# Designing a nanobody against a HicB family antitoxin

The target was a HicB family antitoxin from a Macrococcus toxin-antitoxin system, possibly just one domain of the protein.

Target sequence: MMNNLEYYMSLDYTMNIRTDTDFDQSKYFIATFVELEGLEGTGNTIEAAINDLNDAKENWFKVNIDLNRNIPEPHTSIKNNPTKLTVRLPYTLNQQIEDYMNYEGISKNNAINSLISSGLIREASKRYGISAH

Starting nanobody: QVQLVESGGGLVQPGGSLRLSCAASGFTLSDYYASWVRQAPGEGFEWVSSITPDGAVFDGDSAKGRFTTSRDDAKNTLYLQMSNLQPEDTGVYYCATSFAFRRSGGFDSWGQGTQVTVSS

Modelled complex:
Amino acid sequence: MMNNLEYYMSLDYTMNIRTDTDFDQSKYFIATFVELEGLEGTGNTIEAAINDLNDAKENWFKVNIDLNRNIPEPHTSIKNNPTKLTVRLPYTLNQQIEDYMNYEGISKNNAINSLISSGLIREASKRYGISAH
Amino acid sequence: QVQLVESGGGLVQPGGSLRLSCAASGFTLSDYYASWVRQAPGEGFEWVSSITPDGAVFDGDSAKGRFTTSRDDAKNTLYLQMSNLQPEDTGVYYCATSFAFRRSGGFDSWGQGTQVTVSS
């Protein structure tokens, strides 16, 4: 099982920013990850609080991994799991996909994803004027 | 009422060792995250280490391999065992508490600090 530090550091956790007042009435910022209870970053600016939080996250993961504790994953990590869809392909389209698979030397799954990705890039180019090739 | 008192600082030669203590009164230390923070002359605060209510220890870069943080719940006391001390470790060492793991700012309680001086 390869849930190591590098894996968790790559995940997109949900950040929350709030303010508080120190004992001397000075204002400061608190940055947290919604999914990671008990972890805070602080700073005199939002940027400083975010930087402190990101540095503290590494320590937090190291300790929790060493203690073999369950580390929550963000809601976006759940969305990174592949979606399985069932579609009906017209005969000729299926043959074209299989020809593409064989020409490129790739699986049918990879061929379909590659072709869909290319199509989405082409559609974005039409909508926003971005050149796609 | 709520109080944190650091002790155990002093003058030590490079390579020497010191054990700092932080005695808590008026509250149960293990209900909180407890941290060691230091301030060198002319510099801002630097986080050294923290311990969680359930005893997990987080070490900063300055602490790794040289400093050990522990807590004695029966004595309601936080410890920092420092070894192989160098001149750059000179500063005032504070203990502080918080409701979450924090490396800076906004601690709920602070001690008055204990001076550590490392010089040849």
């Amino acid at each position: 099982m390869m849930n190591n530090l590098e894996y968790y550091m790559s995940l997109d956790y949900t950040m929350n920013i709030r303010t508080d007042t120190d004992f001397d009435q000075s204002k400061y910022f608190i940055a947290t990850f919604v999914e990671l209870e008990g972890l805070e970053g602080t700073g005199n600016t939002i940027e400083a609080a975010i930087n402190d939080l990101n540095d503290a996250k590494e320590n937090w993961f190291k300790v929790n991994i060493d203690l073999n504790r369950n580390i929550p994953e963000p809601h976006t990590s759940i969305k990174n799991n592949p979606t399985k869809l069932t579609v009906r392909l017209p005969y000729t389209l299926n043959q074209q996909i299989e020809d593409y698979m064989n020409y490129e030397g790739i699986s049918k799954n990879n061929a379909i994803n590659s072709l869909i990705s290319s199509g989405l890039i082409r559609e974005a180019s039409k909508r926003y004027g971005i050149s796609a090739h | 009422q709520v109080q944190l008192v650091e002790s155990g600082g002093g003058l030590v030669q490079p390579g020497g060792s010191l054990r700092l203590s932080c005695a808590a009164s008026g509250f149960t230390l293990s209900d909180y995250y407890a941290s060691w923070v230091r301030q060198a002359p002319g510099e801002g605060f630097e986080w050294v280490s923290s311990i969680t209510p359930d005893g997990a220890v987080f070490d900063g870069d300055s602490a790794k391999g040289r400093f050990t943080t522990s807590r004695d719940d029966a004595k309601n006391t936080l410890y920092l065992q420092m070894s192989n001390l160098q001149p750059e470790d000179t500063g005032v060492y504070y203990c502080a508490t918080s409701f979450a793991f924090r490396r800076s700012g906004g601690f709920d309680s602070w001690g008055q600090g204990t001076q550590v001086t490392v010089s040849s």

Residues are numbered sequentially along each chain, without an antibody numbering scheme. All structures and binding effects here were predicted by computation, and none is an experimental finding.

The site on the target combined strand residues (including D22, Y28, T42 and G43), a helical face (including D52, D55, A56, N59, W60 and V63) and loop residues (including G38, L39, E40 and R69). The nanobody's CDR3 made most of the starting contacts: F101 formed backbone hydrogen bonds with target G38 and E40, while R103 formed salt bridges with target D52 and D55. In CDR2, F58 rested against the helical face.

## 1. D59E

Binder D59, in CDR2, only grazed target N59. After D59E, the binder was predicted to hold the target about as tightly as the starting design, which remained the current lead. The longer acid made the same marginal contact.

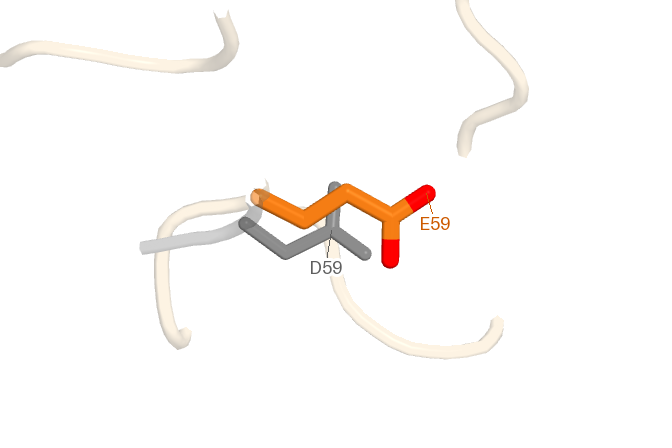
D59E, with no target residue near enough to draw; close-ups show old side chains in gray, new ones in orange and target residues in blue. Each close-up shows one of several predicted models, with close polar atoms joined by dashes; the text counts only contacts that most of the models share.

## 2. D54G/A100I/S104N

Binder D54 in CDR2 formed a salt bridge with target R69. In CDR3, A100 lay against target G38 and E40, and S104 hydrogen-bonded to target T42. In the model, this design fell far short of the current lead. It could not be placed reliably on the target. Lost polar contacts or crowding by isoleucine were plausible causes, but could not be separated.

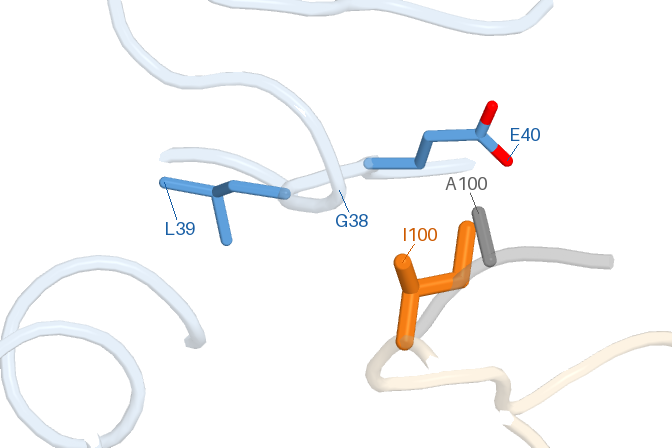
A100I beside target G38, L39 and E40.

## 3. R102Y

In CDR3, R102 formed a salt bridge with target E40, hydrogen-bonded to Y28 and lay against E40 and T42. The predicted outcome for R102Y, relative to the current lead, was a large loss. No dependable binding pose emerged. Tyrosine lacks arginine's charge and flexible reach, which probably suited this acidic, polar patch.

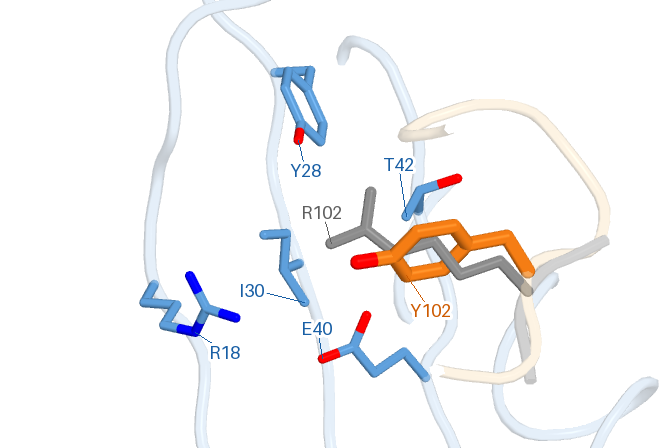
R102Y laid onto the earlier design's pose, near target Y28, E40 and T42.

## 4. Y33I/S104P

Y33 in CDR1 brushed target G38, while binder S104 made hydrogen bonds to target T42, including one involving backbone. With Y33I/S104P, the binder was expected to bind far worse than the current lead. Its placement was uncertain. Proline has neither a hydroxyl nor a backbone NH and may have disrupted those bonds, though Y33I could also have contributed.

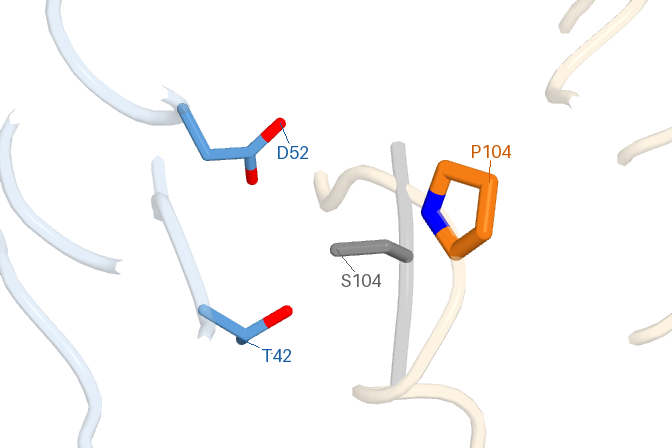
S104P laid onto the earlier design's pose, near target T42 and D52.

## 5. V57F

V57 in CDR2 made glancing contact with target V63. V57F produced predicted binding about equal to the current lead's and was not kept. Phenylalanine also only skimmed V63, suggesting that its extra bulk found little to pack against.

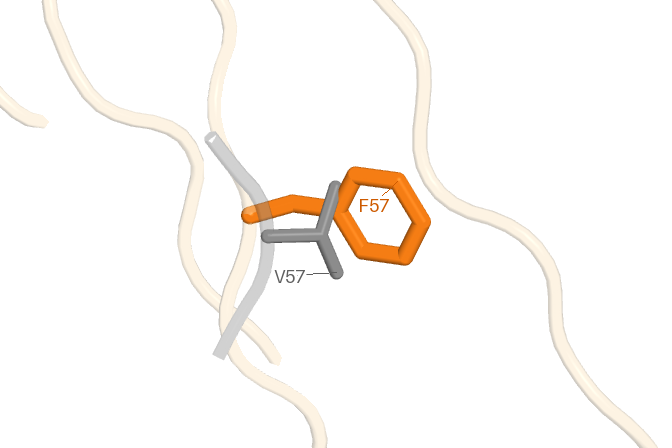
V57F, with no target residue close enough to draw.

## 6. S104R/G106R

In CDR3, S104 hydrogen-bonded to target T42, and G106 lightly touched target D22 and Y28. After S104R/G106R, the binder was predicted to hold on more loosely than the current lead. No reliable pose was found. Two long, positive side chains may have crowded this stretch despite the target's nearby acids.

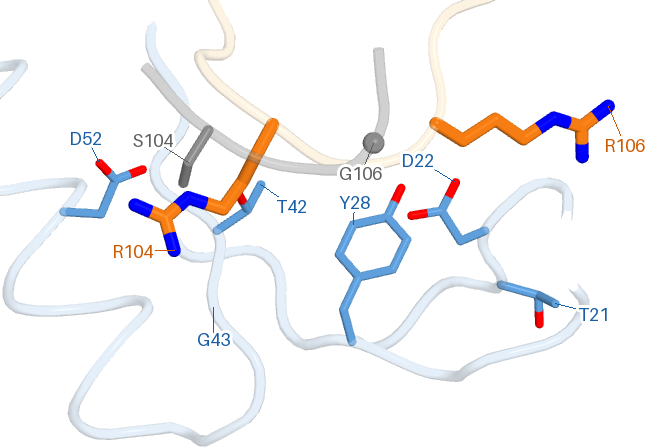
S104R/G106R near target D22, Y28, T42 and D52.

## 7. D59E/G105L

Binder D59 grazed target N59, and G105 in CDR3 scarcely reached target T42. This design was computed to outperform the current lead, and both mutations were carried forward.

E59 remained peripheral, but L105 packed against target Y28, T42 and G43. Since D59E alone had changed little, leucine probably supplied the gain by covering strand surface that glycine, with no side chain, left open.

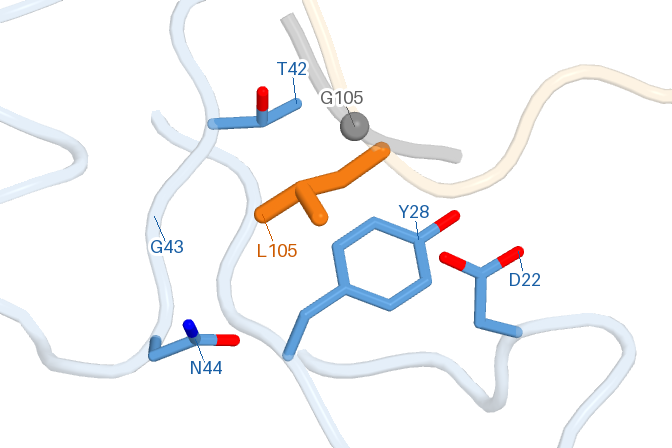
G105L beside target Y28, T42 and G43.

## 8. F99K

F99 in CDR3 had no persistent contact with the target. Against the current lead, the predicted outcome for F99K was a wash, and it was not adopted. Lysine also made no lasting contact, which may explain why so large a chemical change was tolerated.

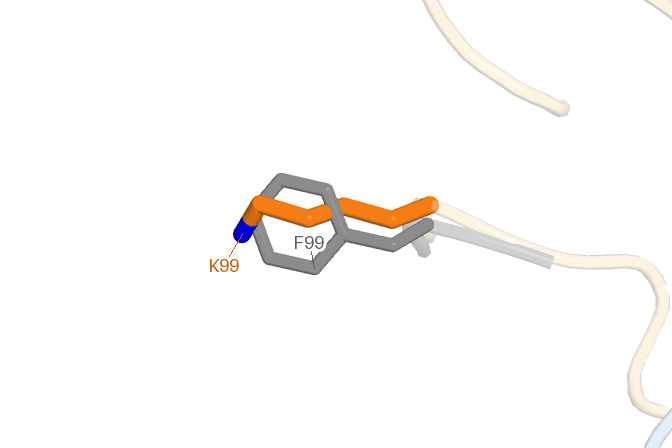
F99K, with no target residue within drawing range.

## 9. D108V

D108, also in CDR3, did not consistently touch the target. With D108V, the binder was expected to bind better, and this design became the current lead. Valine made no stable contact either, so contacts did not explain the gain. Removing a negative charge might have helped against an acid-rich site, or altered the loop's shape.

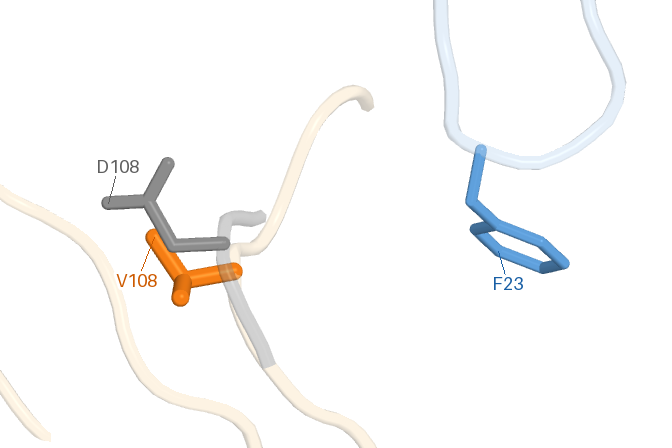
D108V with target F23.

## 10. V57L/E59K

In CDR2, V57 and E59 brushed target V63 and N59, respectively. V57L/E59K produced much looser predicted binding than the current lead. L57 still grazed V63, K59 lost its contact, and binder F58 gained packing against target N59. These small shifts did not account for the loss. The charge reversal was a plausible cause, but was not tested alone.

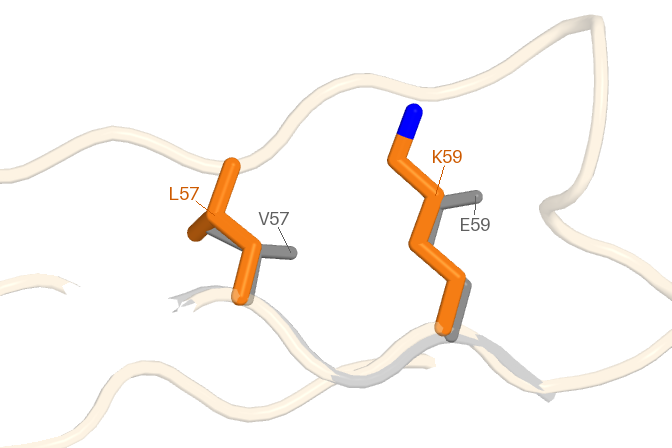
V57L/E59K, with no target residue near enough to show.

## 11. V57R/F99K

Binder V57 lightly touched target V63, while binder F99 had no regular partner on the target. After V57R/F99K, the modelled grip was about as tight as that of the current lead, which stayed in place. R57 only grazed V63 and K99 remained unengaged, so neither charge appeared to find a partner.

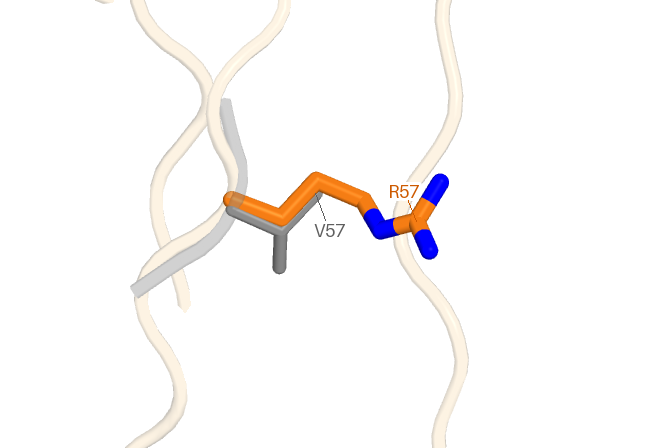
V57R, with no target residue close enough to appear.

## 12. A100K/F101Y

In CDR3, A100 sat against target G38 and E40, while F101 paired its backbone with theirs and packed against target L39. This design was predicted to underperform the current lead by a wide margin. It had no trustworthy pose. Lysine's length or tyrosine's added hydroxyl may have disturbed the close approach that backbone pairing requires.

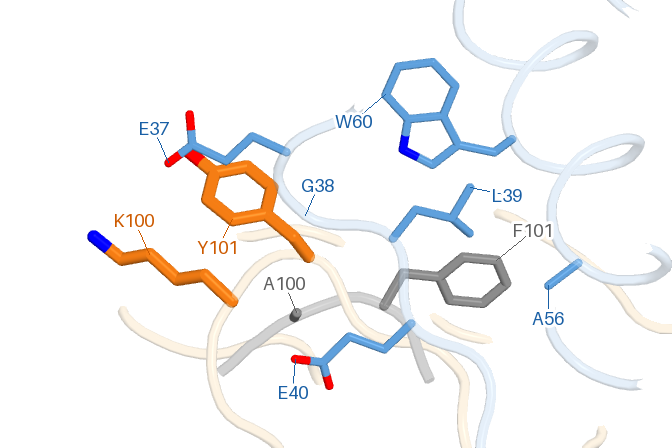
A100K/F101Y laid onto the earlier design's pose, near target G38, L39, E40, A56 and W60.

## 13. Y33A/E59K

Binder Y33 and E59 made slight contact with target G38 and N59, respectively. The computed outcome for Y33A/E59K, compared with the current lead, was a large loss. The binding geometry was unresolved. Both designs containing E59K had now fared badly, as had both replacing Y33, but each carried a second mutation, so the blame remained uncertain.

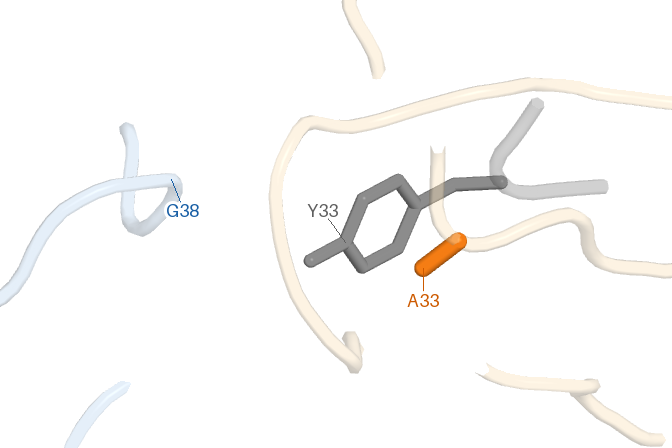
Y33A beside target G38.

## 14. T52S/V57R/F99K

Binder T52 in CDR2 and F99 in CDR3 had no lasting target contact, and V57 skimmed target V63. With T52S/V57R/F99K, the binder was expected to bind better than the current lead, and all three mutations were kept.

The mutated positions gained no contacts, but framework W47 and CDR3 F101 now packed against target N59. Because V57R/F99K had been neutral, T52S apparently made the difference, alone or together with them. Losing a methyl group may have let neighbouring residues settle against the helix.

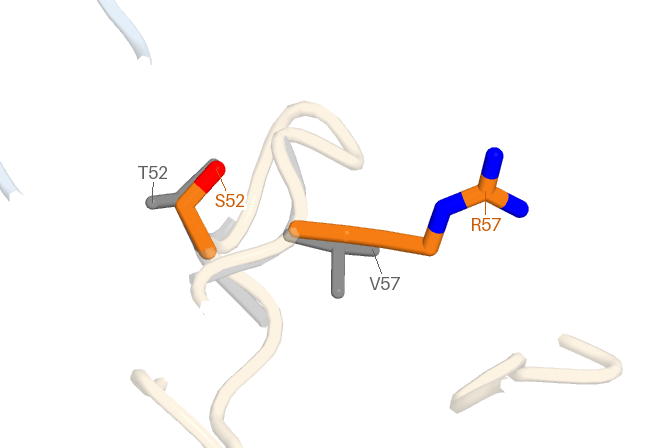
T52S/V57R, with no target residue near enough to draw.

## 15. A56G/E59G/R102T

Binder A56 in CDR2 brushed target V63, L67 and R69, and binder E59 grazed target N59. Binder R102 engaged target Y28, E40 and T42. A56G/E59G/R102T produced far looser predicted binding than the current lead. No convincing pose remained. Losing the salt bridge to E40 was a likely cause, consistent with R102Y, although two glycines could also have loosened CDR2.

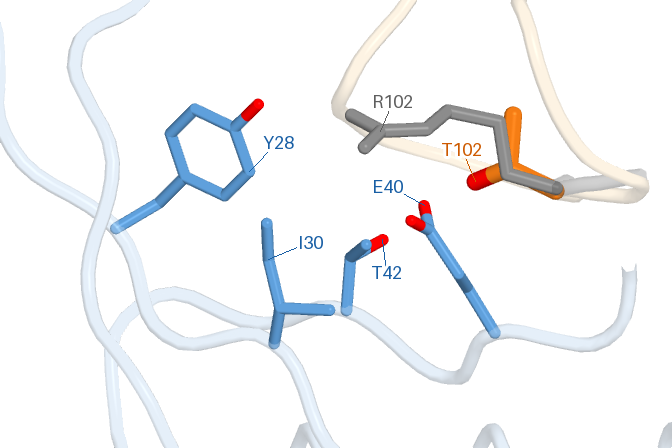
R102T near target Y28, I30, E40 and T42.

## The best design and what the target favored

Design 14 was the best overall. It carried T52S/V57R/D59E/F99K/G105L/D108V and was predicted to bind far better than the start, with a confidently modelled interface.

Final sequence: QVQLVESGGGLVQPGGSLRLSCAASGFTLSDYYASWVRQAPGEGFEWVSSISPDGARFEGDSAKGRFTTSRDDAKNTLYLQMSNLQPEDTGVYYCATSKAFRRSLGFVSWGQGTQVTVSS

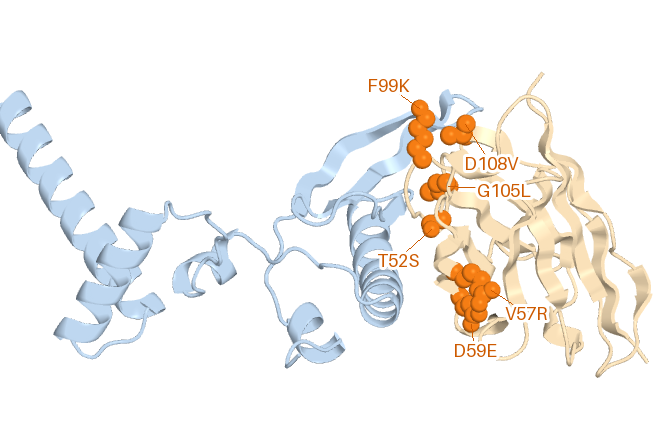
The final complex, with the target in pale blue, the binder in pale orange and side chains that differ from the start as orange spheres.

The predictions favored an interface carried by binder positions 100 to 106. Small A100 and aromatic F101 fitted against the target loop from G38 to E40. Positive R102 met target E40, and R103 met target D52 and D55. Along the strands, small, polar S104 hydrogen-bonded to target T42, hydrophobic L105 covered target Y28, T42 and G43, and G106 made a backbone hydrogen bond to target D22. Binder aromatics W47 and F58 added packing on the helix, and acidic D54 paired with target R69.

Outside this core, the predictions favored valine at binder position 108 and, alongside R57 and K99, serine at 52. Positions 57 and 99 tolerated quite different side chains. The predictions argued most directly against replacing R102. On the evidence of combined mutations only, they also favored keeping Y33, F101 and S104, and avoiding bulk at position 100 or lysine at 59.